# Fitting a nanobody to ATP synthase subunit epsilon

A surface that mixes charged, polar and oily groups poses an awkward chemical problem. The site considered here, on the F0F1 ATP synthase epsilon subunit from Bacteroidales, consisted mostly of beta strands, with glutamates set among arginines beside a cluster of hydrophobic side chains. A binder had to cover nonpolar surface while compensating the polar groups for any water it displaced.

Target sequence: MLVNVYTPEFTRSFEASAVFLPGSSAPFEVLPGHAPIISTLEAGELRWRGAEGEESLAIKSGAVRVSNDTVEICAEV

Starting nanobody sequence: QVQLQESGGGLVQAGGSLRLSCAASGSIDDSLNWTWYRQAPGKQREWVATMLYSGYPDYASSVEGRFTLSRDNAKNTVYLQMNSLKPEDTAVYYCNLKNLGEEYWGQGTQVTVSS

This is the structural model for those sequences.
Amino acid sequence: MLVNVYTPEFTRSFEASAVFLPGSSAPFEVLPGHAPIISTLEAGELRWRGAEGEESLAIKSGAVRVSNDTVEICAEV
Amino acid sequence: QVQLQESGGGLVQAGGSLRLSCAASGSIDDSLNWTWYRQAPGKQREWVATMLYSGYPDYASSVEGRFTLSRDNAKNTVYLQMNSLKPEDTAVYYCNLKNLGEEYWGQGTQVTVSS
């Protein structure tokens, strides 16, 4: 899956096999083939499975859009 | 400015143990992740293990079960306990502290495992 992270301070793009998101209702996971979704994110750990193990970013708030195995995240850090 | 200093490397016989330390100096953001990499001569740098800022440890399959991460937040230090060492573990081990927004590297510590 392609992941795009947009913040006021930086933009990053990377490949991930799984993304774990701090959803406003509950934490949730996005895997390849996930149905389209738009959701808000609360403060917490944005975590993903990359080629070099798991990585994470602490965020204060944000939103996510998932479609066509692309995960687009706008976040405040 | 953050500076990382690795220590604890050395020469050890196969089957032996070493504990590497990585100490951070300066004011560090407590939301950065600690990563160990290693590089043998003539080879590409290899991911070894990561301690996420949340305390979650993750290991490369080649070291899982033999290497253990731990952290002392009061000392801004991460440890890599390396047990059951093999000659294939011979490399310079690098400490890395990063997130998507910033990244810091140590200078490395040599680990040599003799047969």
């Amino acid at each position: 899956m392609l992941v795009n992270v947009y913040t006021p301070e930086f933009t990053r793009s990377f490949e991930a096999s799984a993304v774990f998101l701090p959803g406003s209702s509950a934490p949730f996971e996005v895997l390849p083939g996930h149905a389209p979704i738009i959701s808000t994110l609360e403060a917490g750990e944005l975590r993903w499975r990359g080629a070099e193990g798991e990585e994470s970013l602490a965020i204060k708030s944000g939103a996510v859009r998932v479609s066509n195995d692309t995960v687009e995240i706008c976040a405040e850090v | 400015q953050v500076q990382l200093q690795e220590s604890g490397g050395g020469l050890v016989q196969a089957g032996g143990s070493l504990r590497l330390s990585c100490a951070a100096s300066g004011s560090i953001d407590d939301s950065l992740n600690w990563t160990w990499y290693r590089q043998a001569p003539g080879k590409q740098r290899e991911w070894v293990a990561t301690m996420l800022y949340s305390g979650y440890p993750d290991y490369a399959s080649s070291v899982e079960g033999r290497f253990t991460l731990s952290r002392d937040n009061a000392k801004n230090t991460v440890y890599l306990q390396m047990n059951s060492l093999k000659p294939e573990d011979t490399a310079v081990y690098y400490c890395n502290l990063k997130n998507l927004g910033e990244e810091y590297w140590g200078q490395g510590t040599q680990v040599t495992v003799s047969s």

All structures and binding changes here were computational predictions, not laboratory observations. Residues were numbered sequentially along each chain, not by an antibody scheme. A script chose each replacement and applied it to the best design so far, called the parent.

1. K98->N replaced a lysine in the binder's CDR3 that only grazed target E55. The prediction: probably a much worse binder. The mutant could not be placed reliably on the target. The positive charge may have suited the acidic surroundings, but so faint a contact did not explain the loss.

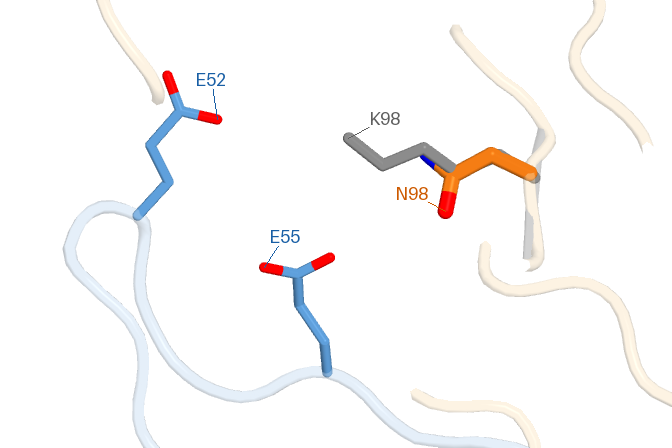
K98->N overlaid on the parent's pose, with the old side chain gray, the new one orange, and target E52 and E55 blue. Dashes in these pictures mark polar contacts in a single prediction; some don't hold up in repeat predictions, and the text doesn't count them.

2. E103->S changed a CDR3 glutamate that had no lasting contact with the target. After this replacement, the binder was predicted to bind tighter, and it became the parent. Serine made no lasting contact either, and binder L100 stopped touching target L57. Less negative charge may have helped against a glutamate-rich site, though the contacts offered no explanation.

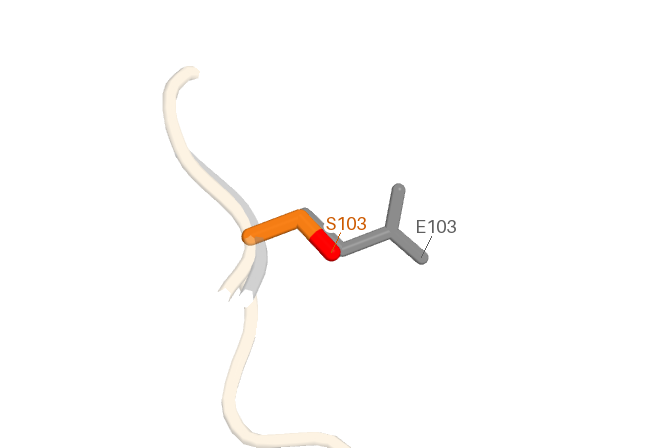
E103->S, with no target residue near enough to draw.

3. Y53->F removed the hydroxyl from a CDR2 tyrosine lying against target E45, S56 and A58. This change was expected to lower affinity sharply. No dependable binding arrangement emerged, and since the hydroxyl had no identified hydrogen bond to the target, the cause was unclear.

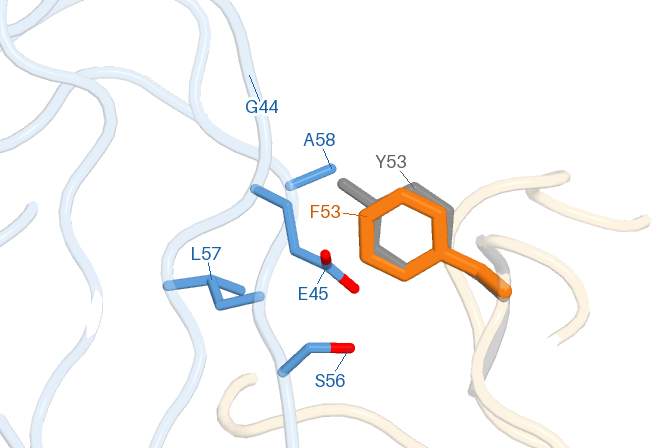
Y53->F beside target E45, S56 and A58.

4. L100->M altered a CDR3 leucine nestled among target V5, F10, R12, F14 and W48, with a backbone hydrogen bond to R12. It left the modelled hold far looser than the parent's, and the binder's position uncertain. A longer, more flexible side chain may have fitted this hydrophobic cluster poorly.

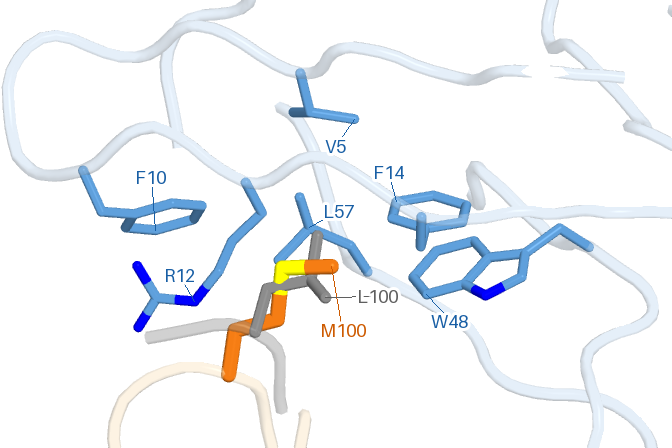
L100->M among target V5, F10, R12, F14, W48 and L57.

5. Y56->R replaced a CDR2 tyrosine that just brushed target E54. Given this replacement, the mutant was expected to surpass the parent in binding, and it was carried forward. The arginine rested against target R47 despite their like charges. Arginines can stack their flat ends together, and nearby glutamates plausibly offset the repulsion.

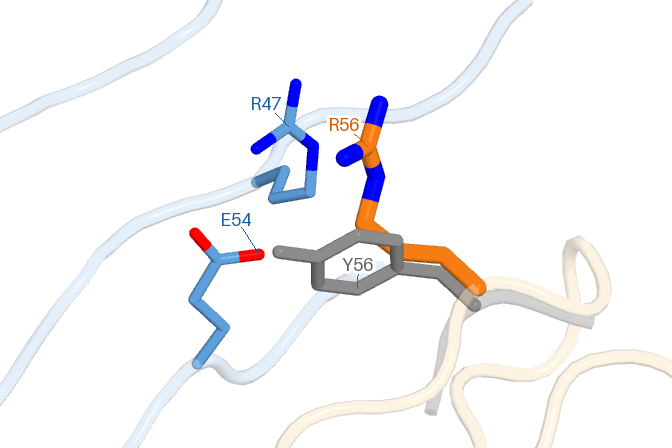
Y56->R beside target R47 and E54.

6. Y53->D put aspartate where the binder's tyrosine covered target E45, S56 and A58. In the calculations, it appeared to compromise binding severely. No convincing complex formed, perhaps because aspartate offered little nonpolar surface and brought a negative charge toward E45.

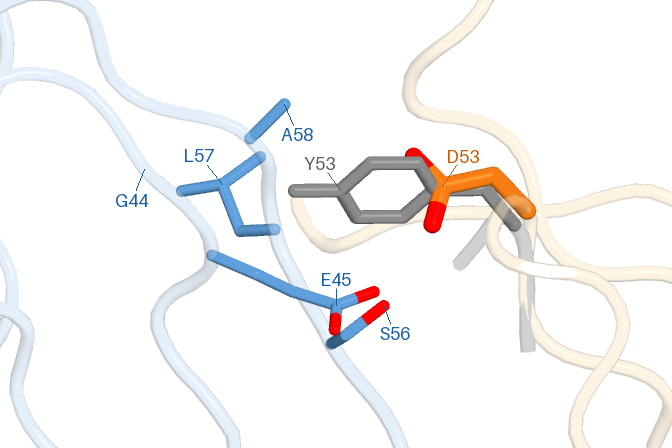
Y53->D beside target E45, S56 and A58.

7. N33->H changed a CDR1 asparagine that hydrogen-bonded to both the backbone and the side chain of target S56. The computed verdict: probably a far weaker binder. Its placement became unreliable, suggesting that the bulkier ring could not reproduce those paired bonds.

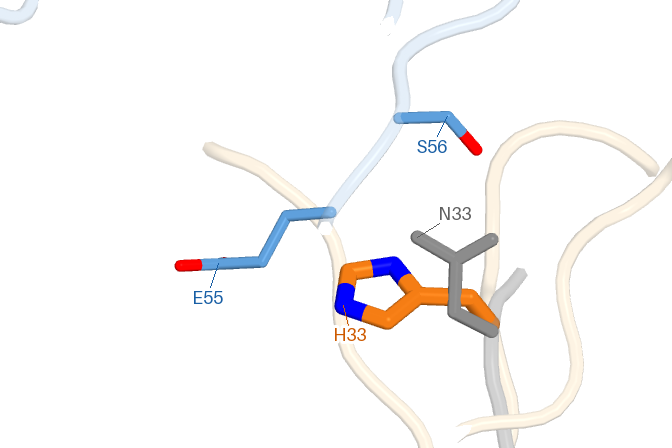
N33->H overlaid on the parent's pose, near target E55 and S56.

8. N33->K exchanged the same asparagine, with its bonds to target S56, for lysine. After this change, the binder was predicted to bind much more loosely, with no settled orientation. Lysine's side chain donates hydrogen bonds but cannot accept them, and it was probably too long as well.

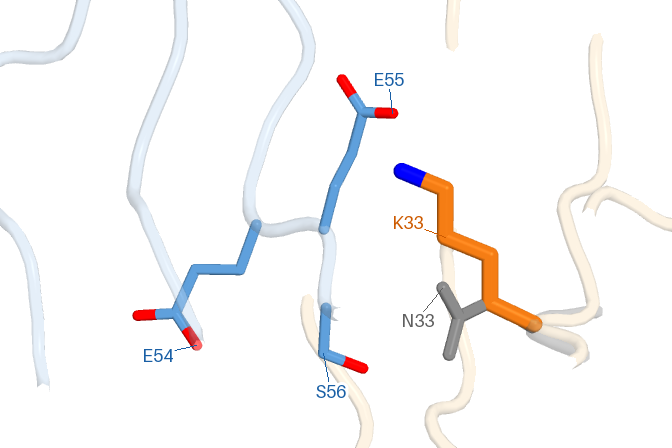
N33->K overlaid on the parent's pose, near target E54, E55 and S56.

9. L100->F introduced an aromatic ring where the binder's leucine met target V5, F10, R12, F14 and W48. This replacement was expected to reduce affinity greatly. The modelled complex was unreliable, possibly because a broad, rigid ring did not fit the space leucine had occupied.

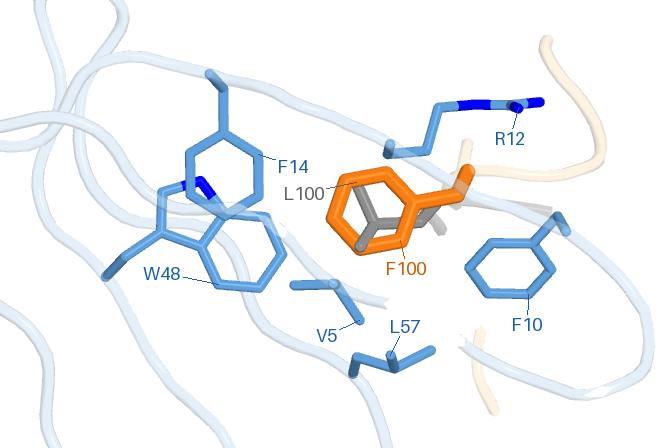
L100->F among target V5, F10, R12, F14, W48 and L57.

10. Y53->N swapped the binder's ring over target E45, S56 and A58 for a small amide. It left the predicted grip much looser, with no clear docking position. Because asparagine is neutral, charge repulsion could not explain this result, although lost packing may have contributed.

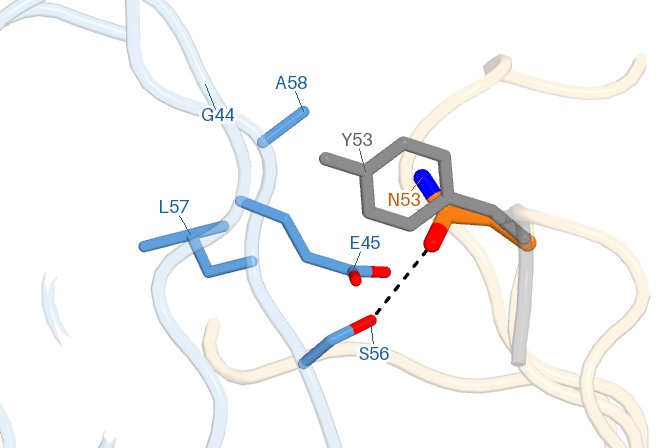
Y53->N beside target E45, S56 and A58.

11. Y53->I placed a branched aliphatic side chain at the binder's contact with target E45, S56 and A58. With isoleucine there, the mutant was expected to roughly equal the parent in binding, and the parent was retained. Isoleucine kept those contacts, reached target L57 and made a backbone hydrogen bond to S56. Meanwhile, binder N33 gained packing against target S56, and binder R56 lost its packing against target R47. These shifts may have cancelled out.

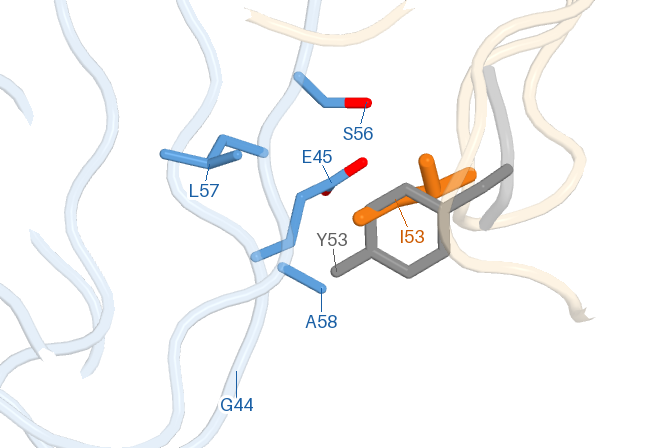
Y53->I beside target E45, S56, L57 and A58.

12. N33->D turned the binder's amide, hydrogen-bonded to target S56, into a carboxylate. By the predictions, this appeared to damage binding badly, and no trustworthy complex resulted. Aspartate has nearly the same shape as asparagine, so the lost hydrogen-bond donor or the added charge was the likely cause.

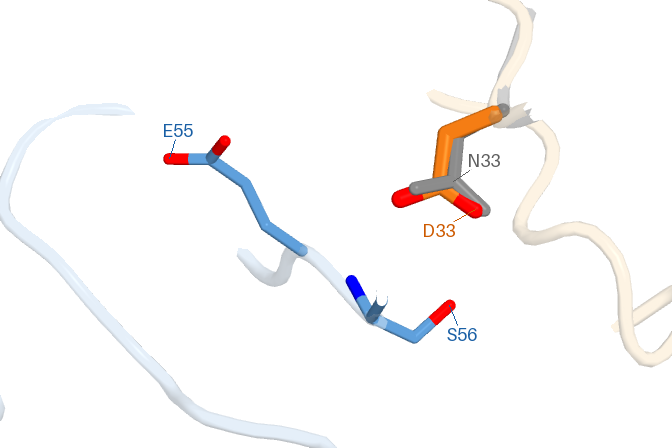
N33->D overlaid on the parent's pose, near target E55 and S56.

13. S54->N enlarged a CDR2 serine that hydrogen-bonded to target E45. The prediction: probably a far poorer binder. Asparagine still bonded to E45, so the contacts did not account for the drop. The loop may have accommodated a small residue more easily.

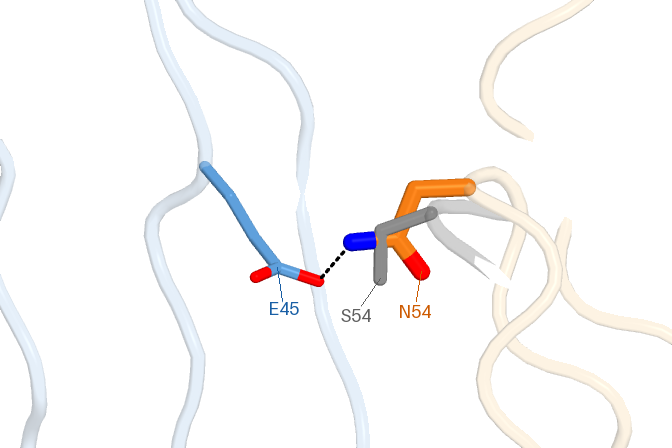
S54->N beside target E45.

14. L100->I moved the branch point of the binder's side chain amid target V5, F10, R12, F14 and W48. After this replacement, predicted binding was much looser. Isoleucine kept F10, R12, W48 and the backbone bond, and gained L57, but lost V5 and F14. Branching nearer the backbone seemed to leave part of the cluster uncovered.

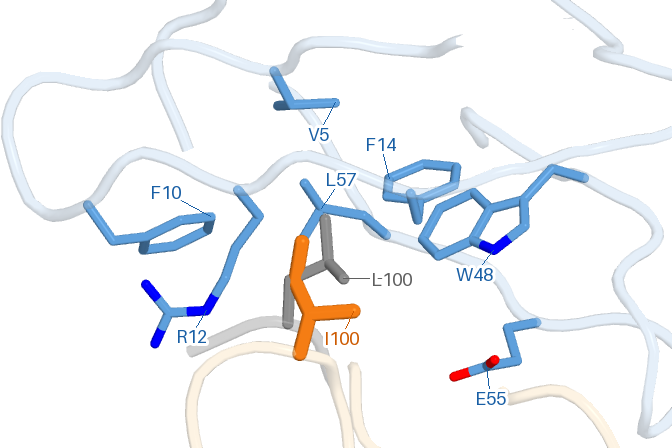
L100->I among target V5, F10, R12, F14, W48 and L57.

15. D58->N neutralized a CDR2 aspartate that formed a salt bridge with target R49. The aspartate also touched target E54, bonding to its backbone while sitting near its negative charge. The replacement was expected to raise affinity, and the mutant became the parent. Asparagine lost the salt bridge but kept the bond and packing at E54 and added target G53, while binder Y37 settled against target E52. Less repulsion and extra packing probably outweighed the lost ion pair.

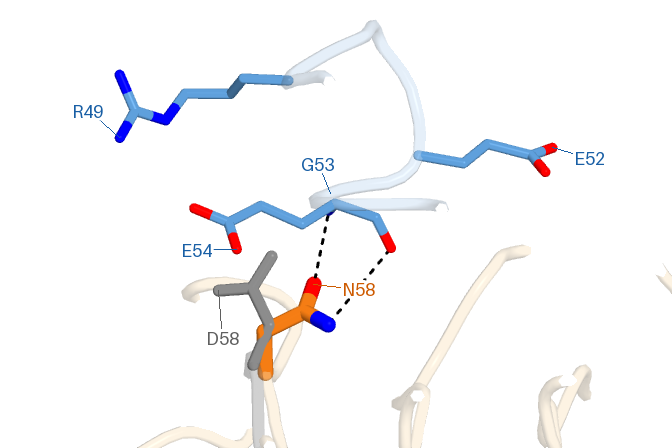
D58->N near target R49, E52, G53 and E54.

16. S54->N was tried on the new parent, whose serine still bonded to target E45. It left the computed hold looser. The E45 bond persisted and binder K98 gained a salt bridge with target E52, so again the contacts did not explain the decline.

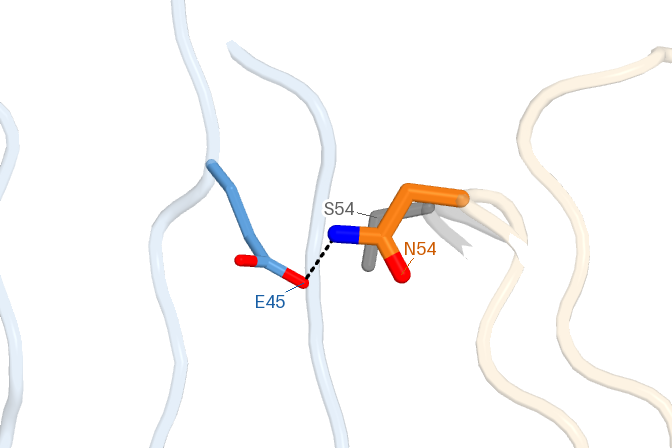
S54->N with target E45.

17. Y53->E put glutamate in place of the binder's tyrosine against target E45, S56 and A58. Given this change, the mutant was expected to fall far short of the parent in binding. It had no well-defined position on the target, and as with aspartate, an acid near E45 was a plausible liability.

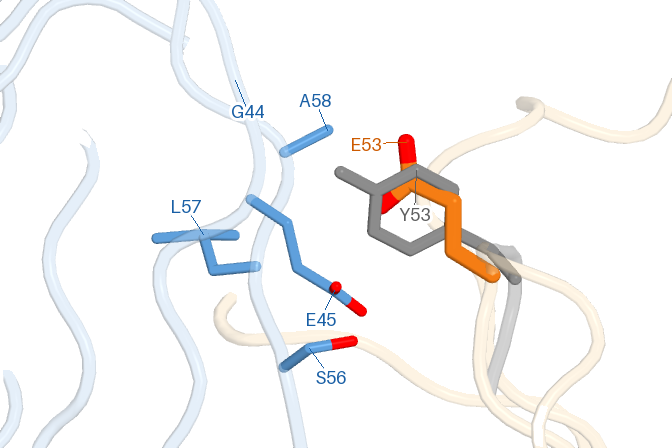
Y53->E overlaid on the parent's pose, near target E45, S56 and A58.

The best design overall carried E103->S/Y56->R/D58->N. It was predicted to bind far better than the starting nanobody, with a confidently modelled interface. In that complex, binder R56 also formed a salt bridge with target E54, and binder L100 again touched target L57.

Final sequence: QVQLQESGGGLVQAGGSLRLSCAASGSIDDSLNWTWYRQAPGKQREWVATMLYSGRPNYASSVEGRFTLSRDNAKNTVYLQMNSLKPEDTAVYYCNLKNLGESYWGQGTQVTVSS

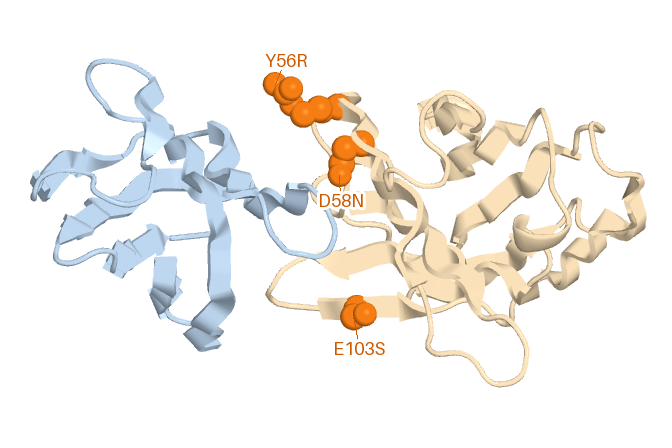
The final complex, with the target pale blue, the binder pale orange, and side chains that differ from the start as orange spheres.

The predictions favored a binder with leucine at position 100, fitted to the target's hydrophobic cluster, and asparagine at 33, paired with target S56. Similar chemistry was not enough: methionine, phenylalanine and isoleucine fared badly at 100, as did aspartate at 33, along with histidine and lysine. Binder position 54 did better with serine than asparagine. Position 53 accepted tyrosine or isoleucine, but not the acids, asparagine or even phenylalanine. Binder Y37, W47, L52 and N99 completed the interface but were never varied.

The predicted gains all came from replacements that made the binder's net charge more positive: arginine at 56, a neutral amide at 58 and serine at 103. Removing the lysine at 98 was costly. For this target, the predictions favored keeping the closely fitted side chains and avoiding acidic ones near its glutamates, even at the price of a salt bridge.